# Nanobody substitutions at the surface of a plasmid stabilization system protein

The target, a plasmid stabilization system protein, posed a mixed chemical problem. Its site placed aromatic and aliphatic side chains beside acidic ones across strands and loops, so a nanobody (VHH) had to fit both oily and charged surface. All structures and outcomes described here were model predictions, and none was an experimental result.

Target sequence: MTWLVNFSAQAEKFLKQQRIPKDIIYRLIQKALMKFRGERININLKKLGGVWEGFYRIRKGKVRIMAEFNFDNASVYIEVIDWRGNAYKS

Starting binder: QLQLVESGGGLVQAGGSLRLSCTASGSMFRMGWFRQGPGKEREFVAVINLATGNTYYVDSVKGRFTISRDNAKNTLYLQMNSLKSEDTAVYYCAALLLTPGRLKTYWGKGTRVTVSS

This is the structural model for those sequences.
């Protein structure tokens, strides 16, 4: 099954400014999808709740990704990409 | 300044319906509804991702409540059908705003819903 990955304006700007290729993000999403299928995959992935209900957080190195996975239409929306350690209120 | 203004609360008999509205000023990434019953912690009810249109509900309201957005009116709705006494609470509109390096949640003042038996 082919998944569509879309990026928010914030995510696009972050990747461009930090010179991070989208391929890195696509590979992390692929790993997350493999883990959702039940494969044993080493990925820092956490389901979120509250105001972030429906979202997952993926961490790799200094980078944190907040992504919405829609399993009904096989799409991923990358809402936020930022550096780990930024403070967020819930 | 971001302001969230809720309306539509009131007294309704069990089995009845109410429609809550929340008008927001400014651009949001997510909006949703939370509620706080007497002596309870605030709990998640429903959220919508404004970019994708995807919606999420707490299990206890699935099939009874519907969250929606009117893009032309900048208004978030919660249609509440088949109301139960357990739905009695102050309902709060919430919005996530992304600023550089920070996510911030904004809350409305709340609108009271009372469901009588």
């Amino acid at each position: 099954m082919t998944w569509l990955v879309n990026f928010s304006a914030q995510a696009e700007k972050f990747l461009k400014q930090q010179r991070i290729p989208k391929d890195i993000i696509y590979r992390l999403i692929q790993k997350a999808l493999m883990k959702f299928r039940g494969e044993r995959i080493n990925i820092n992935l956490k389901k979120l709740g509250g105001v972030w209900e429906g979202f997952y957080r993926i961490r790799k190195g200094k980078v944190r990704i907040m992504a919405e996975f829609n399993f009904d239409n096989a799409s991923v929306y990358i809402e936020v990409i930022d550096w780990r350690g930024n403070a967020y209120k819930s | 300044q971001l302001q969230l203004v809720e309306s539509g609360g009131g007294l309704v008999q069990a089995g009845g319906s109410l429609r809550l509205s929340c008008t927001a000023s400014g651009s949001m990434f997510r909006m949703g509804w939370f509620r706080q019953g007497p002596g309870k912690e605030r709990e998640f009810v429903a959220v919508i991702n404004l970019a994708t249109g995807n919606t999420y509900y707490v299990d206890s309201v699935k099939g009874r409540f519907t969250i929606s957005r009117d893009n032309a009116k900048n208004t978030l709705y919660l249609q509440m059908n088949s109301l139960k006494s357990e739905d009695t609470a102050v309902y709060y509109c919430a919005a996530l705003l992304l600023t550089p390096g920070r996510l911030k949640t904004y809350w409305g003042k709340g609108t009271r819903v009372t469901v009588s038996s």

Numbering is sequential along each chain and follows no antibody scheme. Residues belong to the binder unless marked as the target's. Each variant was built on the best design so far, the incumbent, and its substitutions were kept only if it ranked higher.

## The rim around target Val51 and Trp52

T105D replaced a threonine that grazed target Val51, Lys89 and Ser90. For this variant, binding to the target probably deteriorated. No reliable pose emerged, so contacts could not explain the loss, although a carboxylate may have been poorly accommodated in this arrangement of the rim.

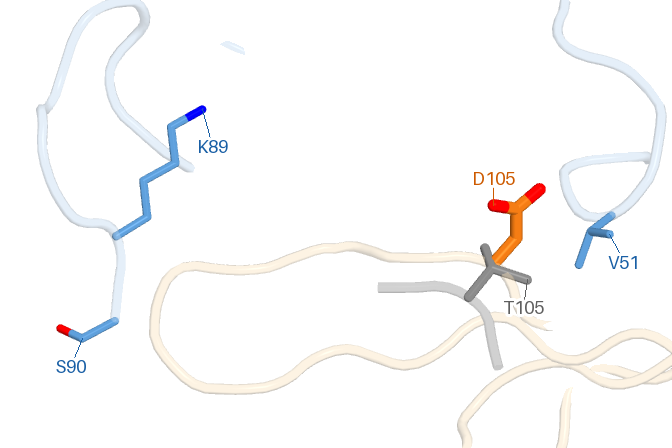
T105D beside target Val51, Lys89 and Ser90, with the old side chain gray, the new one orange and target residues blue. Each close-up shows one of several predicted models, with close polar atoms joined by dashes; a bond that most other predictions lack is treated as absent in the text.

R30Y/L103E changed Arg30, which lay against target Phe55, and Leu103, which lay against target Trp52 and Tyr88. When binding was modelled, the result was parity with the incumbent. In a shifted pose, Tyr30 met target Trp52 and Phe55, while Glu103 touched target Leu48, hydrogen-bonded to the target Gly49 backbone and formed a salt bridge with target Arg57. Losses elsewhere, including the hydrogen bond from Asn54 to target Asn70, may have offset these additions.

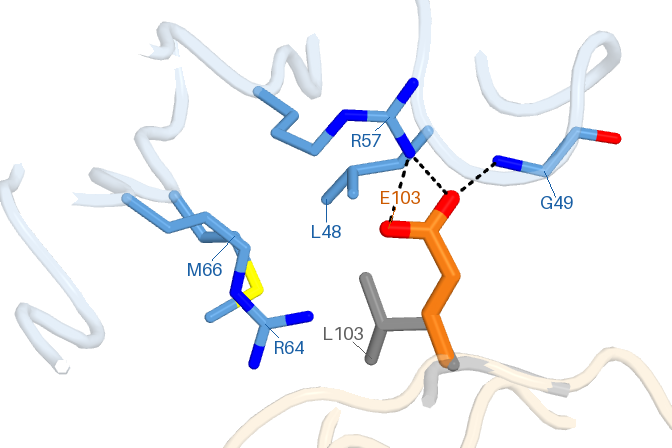
L103E near target Leu48, Gly49 and Arg57, with the old binder laid onto the new pose.

## The binder loops and the target strands

N54G/G101H removed an asparagine that hydrogen-bonded to target Glu68 and Asn70, and enlarged a glycine that brushed target Asn86 and Ala87. With this pair, the design likely ranked below the incumbent as a binder. It could not be placed with confidence. Loss of the amide's hydrogen bonds was a plausible cause, but the histidine may also have contributed.

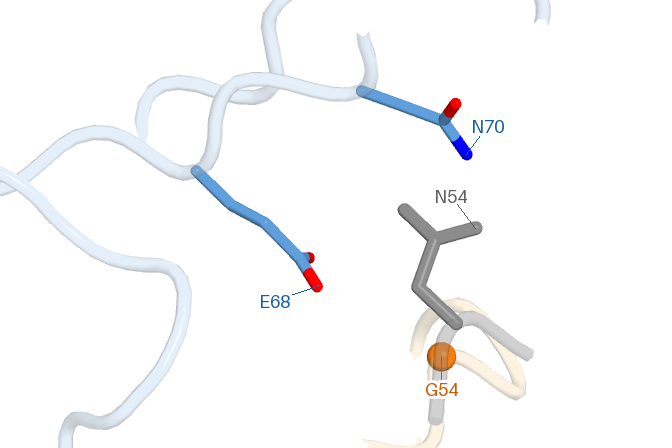
N54G beside target Glu68 and Asn70.

F29N/L103P replaced Phe29, which had no consistent target contact, and Leu103, on target Trp52 and Tyr88. As a result, predicted affinity was gained, and the variant became the incumbent. Pro103 kept both aromatic partners, while Asn29 only grazed target Glu79. Proline may have stiffened its loop and asparagine may have suited an exposed position, but neither could be credited alone.

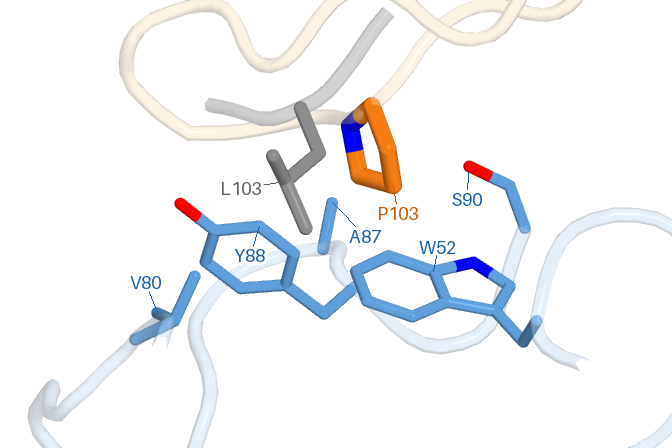
L103P with target Trp52, Tyr88 and nearby residues.

A51S/P103L added a hydroxyl to Ala51, on target Tyr77, and restored leucine where Pro103 met target Trp52 and Tyr88. Binding probably persisted unchanged. Ser51 stayed on target Tyr77, and Leu103 retained only target Trp52. Unless the substitutions cancelled each other, proline alone was unlikely to account for the preceding gain.

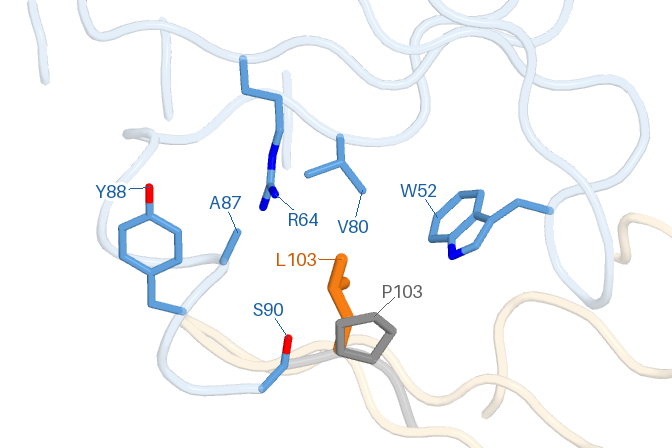
P103L with target Trp52, Tyr88 and nearby residues.

N49E/Y56V altered two hydrogen-bond partners of target Glu68. Asn49 also bonded to target Glu79, and Tyr56 rested on target Glu53 and Gly54. The computed result for binding was a large loss relative to the incumbent, with no dependable pose. Glu49 would have brought negative charge toward two carboxylates, and valine lacked the tyrosine's reach and hydroxyl, so either could have been damaging.

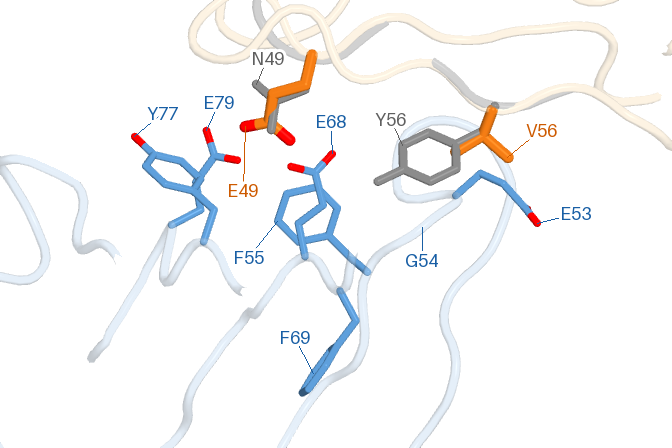
N49E/Y56V laid onto the earlier design's pose, near target Glu53, Gly54, Glu68 and Glu79.

## The framework face and the long binder loop

V47M/R102G changed two residues with only marginal contacts, Val47 near target Gly50, Val51 and Glu53, and Arg102 near target Ala87. The variant likely ranked above the incumbent as a binder, and both substitutions were carried forward. Met47 settled on target Val51, which Leu96 released, and Gly102 had no lasting contact. Methionine's reach or glycine's backbone freedom may have helped, but the contacts did not settle which.

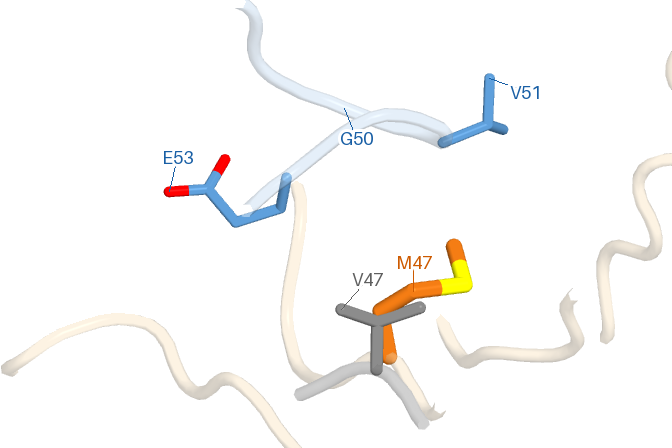
V47M beside target Gly50, Val51 and Glu53.

L96E/G102Y replaced Leu96, which leaned on target Trp52, and the unengaged Gly102. As a result, predicted affinity was lost. Glu96 lay against target Val51 and Trp52, and Tyr102 reached target Ala87. Arg30 moved its salt bridge from target Glu68 to Glu79, and Asn49 lost its hydrogen bond to the latter. Stripping water from a carboxylate in a nonpolar patch was a likely cost, though it was not isolated.

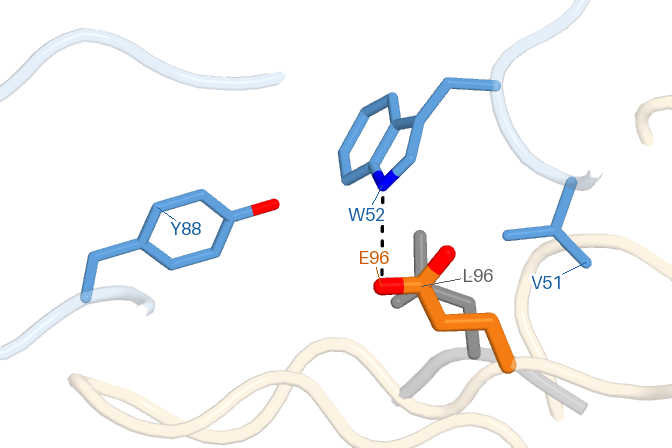
L96E with target Val51, Trp52 and Tyr88.

## Around target Phe55, Glu68 and Glu79

N29F restored phenylalanine where Asn29 skimmed target Glu79. For this variant, binding probably stayed the same, so Asn29 remained. The ring contacted target Trp52 and Glu79, but Leu98 let go of those same residues and Arg30 lost its salt bridge to target Glu68. Contacts appeared to have been traded without net benefit.

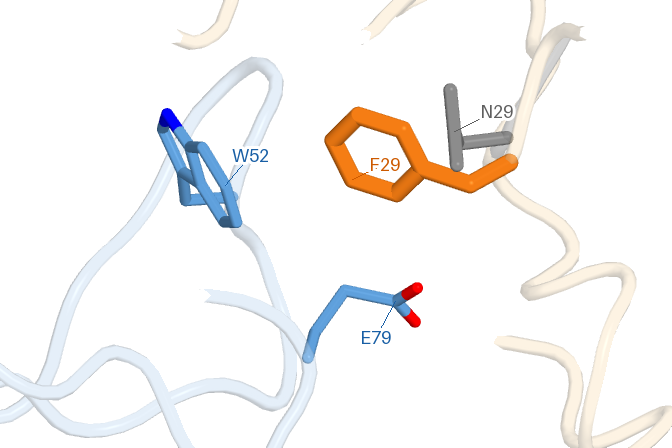
N29F beside target Trp52 and Glu79.

Y56D replaced the tyrosine that covered target Glu53, Gly54 and Glu68 and hydrogen-bonded to the last of these. Modelled binding showed a large loss relative to the incumbent, and no trustworthy pose was found. This single substitution tied the loss to position 56. Aspartate probably gave up the ring's packing while setting a negative charge near acidic partners.

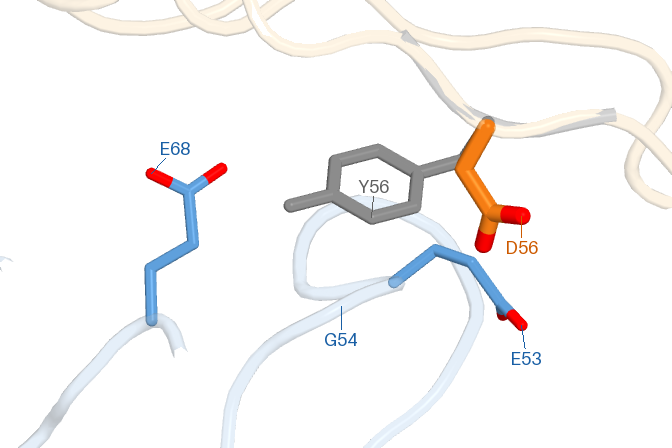
Y56D laid onto the earlier design's pose, beside target Glu53, Gly54 and Glu68.

R30A truncated an arginine that hydrogen-bonded to the backbone of target Val51 and Glu53, lay on target Trp52 and Phe55, and formed a salt bridge with target Glu68. With R30A, the design likely ranked above the incumbent as a binder, and it took its place. Ala30 kept both aromatic contacts, the pose shifted, and Met47 moved from target Val51 onto target Trp52, Glu53 and Phe55. The arginine's bulk may have obstructed a better fit, outweighing its polar bonds.

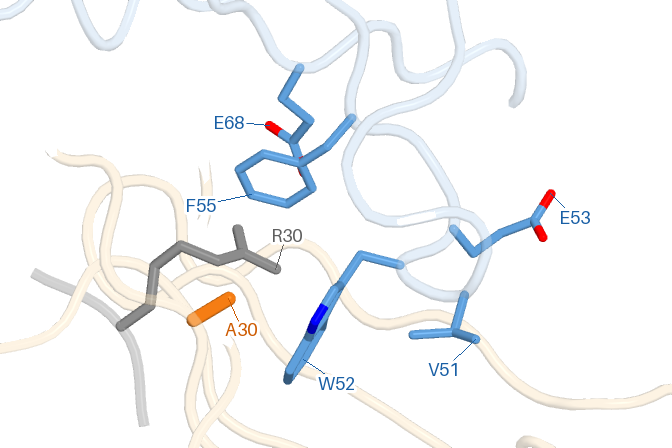
R30A among target Val51, Trp52, Glu53, Phe55 and Glu68.

N29F/G101H replaced Asn29, which now hydrogen-bonded to target Glu79, and Gly101, which lightly touched target Arg64. As a result, predicted affinity was lost. Phe29 lay on target Met66 and Val80, and His101 remained peripheral. The hydrogen bond from position 29 disappeared, as did one between the Pro100 backbone and target Arg64. Asparagine may have mattered more in the shifted pose, although histidine had also appeared in an earlier losing pair.

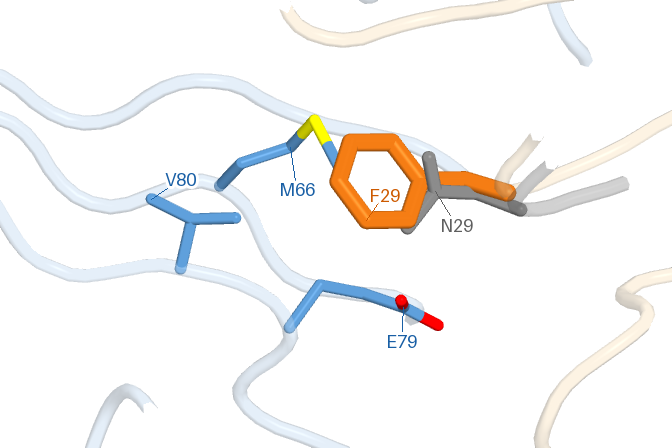
N29F near target Met66, Glu79 and Val80.

## The target Trp52 loop and its neighbouring strands

M47V/T105D shortened Met47, on target Trp52, Glu53 and Phe55, and charged position 105, where threonine now both touched and hydrogen-bonded to target Trp52. Binding probably improved, and the variant became the incumbent. Val47 retained target Trp52 and Glu53, Asp105 kept the hydrogen bond, and Leu98 exchanged target Val80 for target Leu48. T105D alone had been unfavorable in the starting design. The shifted pose may have given the carboxylate a suitable partner, or valine may have supplied the gain.

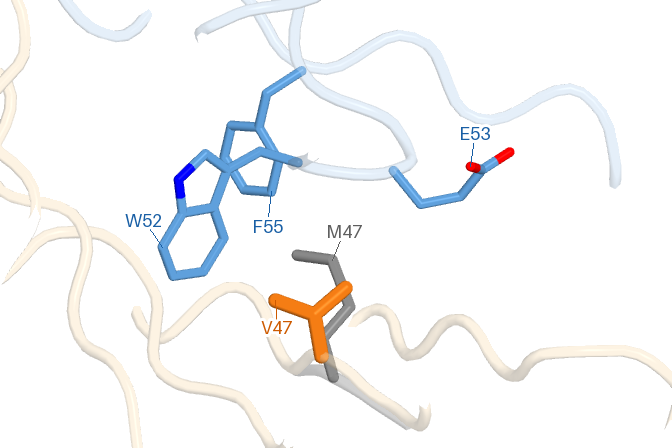
M47V beside target Trp52, Glu53 and Phe55.

V47K/T99K put lysines at Val47, on target Trp52 and Glu53, and Thr99, which grazed target Met66, Val80 and Asp82. The computed result for binding was a large loss relative to the incumbent. Lys47 hydrogen-bonded to the backbone of target Trp52 and Glu53 and reached target Phe55, while Lys99 stayed marginal. Tyr56 lost its packing on target Glu53 and Gly54, and Pro100 its bond to target Arg64. A partly buried charge at position 47 may have cost more than its new bonds returned.

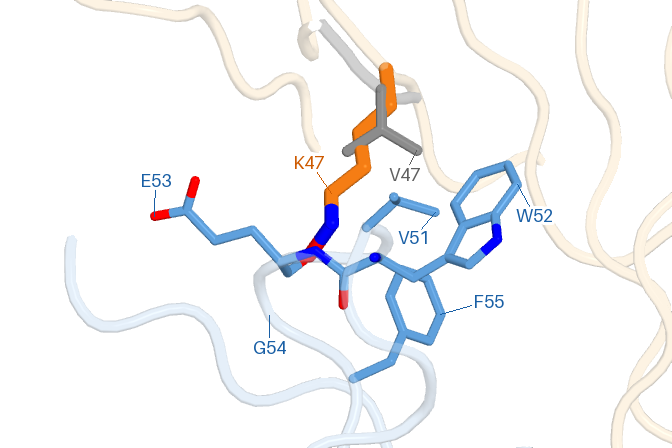
V47K alongside target residues Val51 through Phe55.

N49V/L98D replaced Asn49, which touched target Phe55 and hydrogen-bonded to target Glu68 and Glu79, and Leu98, which lay on target Leu48, Met66 and Glu79. The variant likely ranked far below the incumbent as a binder. Its placement was uncertain, but both substitutions looked chemically unsuitable: valine's side chain could not donate hydrogen bonds, and aspartate would have faced nonpolar and acidic neighbours.

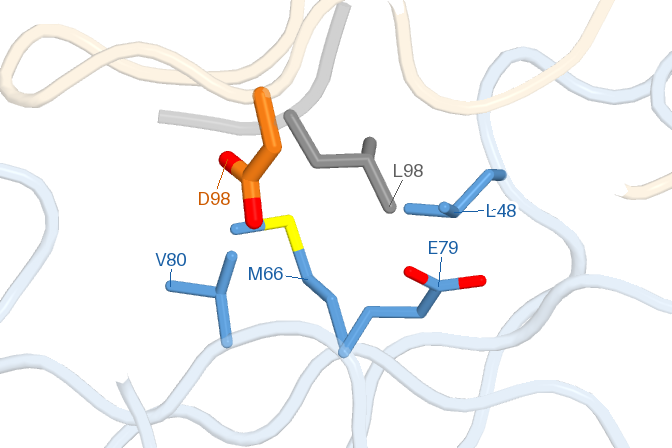
L98D laid onto the earlier design's pose, near target Leu48, Met66, Glu79 and Val80.

N29Y/A94Y introduced tyrosines at Asn29, hydrogen-bonded to target Glu79, and Ala94, against target Trp52. As a result, much predicted affinity was lost, and no convincing pose remained. Crowding of the target tryptophan by Tyr94 was one possible cause, and loss of the asparagine's bond was another.

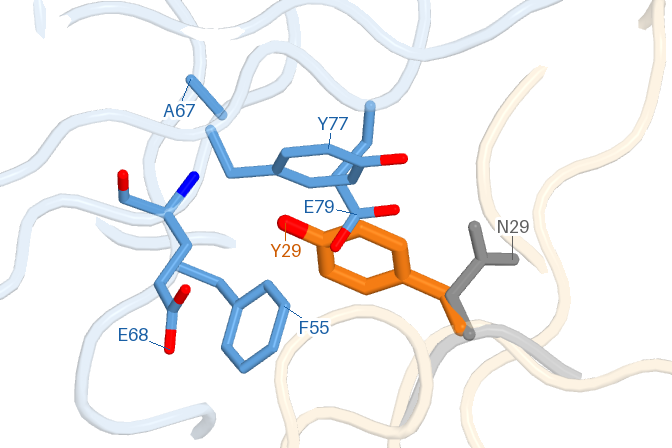
N29Y laid onto the earlier design's pose, near target Phe55, Glu68, Tyr77 and Glu79.

## The whole interface

The best design overall was the M47V/T105D variant, which differed from the start by F29N/R30A/R102G/L103P/T105D. It ranked far above the start in predicted binding, and its interface was modelled with confidence.

Final binder: QLQLVESGGGLVQAGGSLRLSCTASGSMNAMGWFRQGPGKEREFVAVINLATGNTYYVDSVKGRFTISRDNAKNTLYLQMNSLKSEDTAVYYCAALLLTPGGPKDYWGKGTRVTVSS

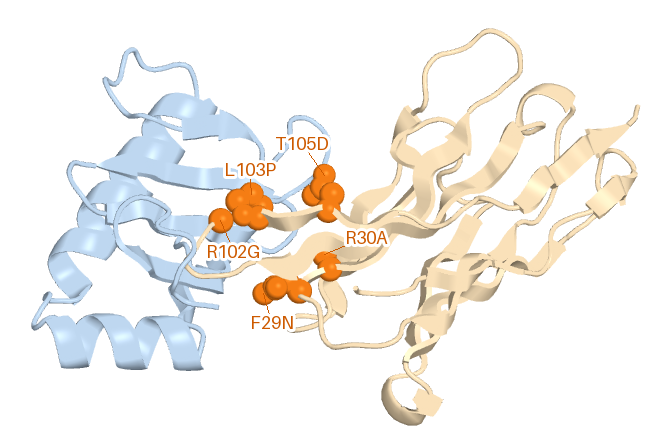
The final complex, with the target pale blue, the binder pale orange and side chains that differ from the start as orange spheres.

The predictions favored neutral hydrogen-bond donors opposite the target's acidic strands. Asn49, Thr52, Asn54 and Tyr56 engaged target Glu68, while Asn29 and Asn49 engaged target Glu79. Tyr56, which combined a hydroxyl with ring packing, had the most direct support.

Around target Trp52 and Phe55, they favored nonpolar side chains, small at positions 30 and 94 and larger at Phe34, Val47 and Leu96, with Leu98 covering target Leu48 and Met66. Positions 51 and 103 appeared more tolerant, and Asp105 featured in a gain only once it could bond to target Trp52.

The predictions argued against acidic residues at positions 49, 56, 96 and 98, lysine at 47, bulk at 94, and removal of the donors at 49 and 54, although most of these were tested only in pairs. Extra contacts were no guarantee of better predicted binding, since alanine at position 30 outranked an arginine that made more of them.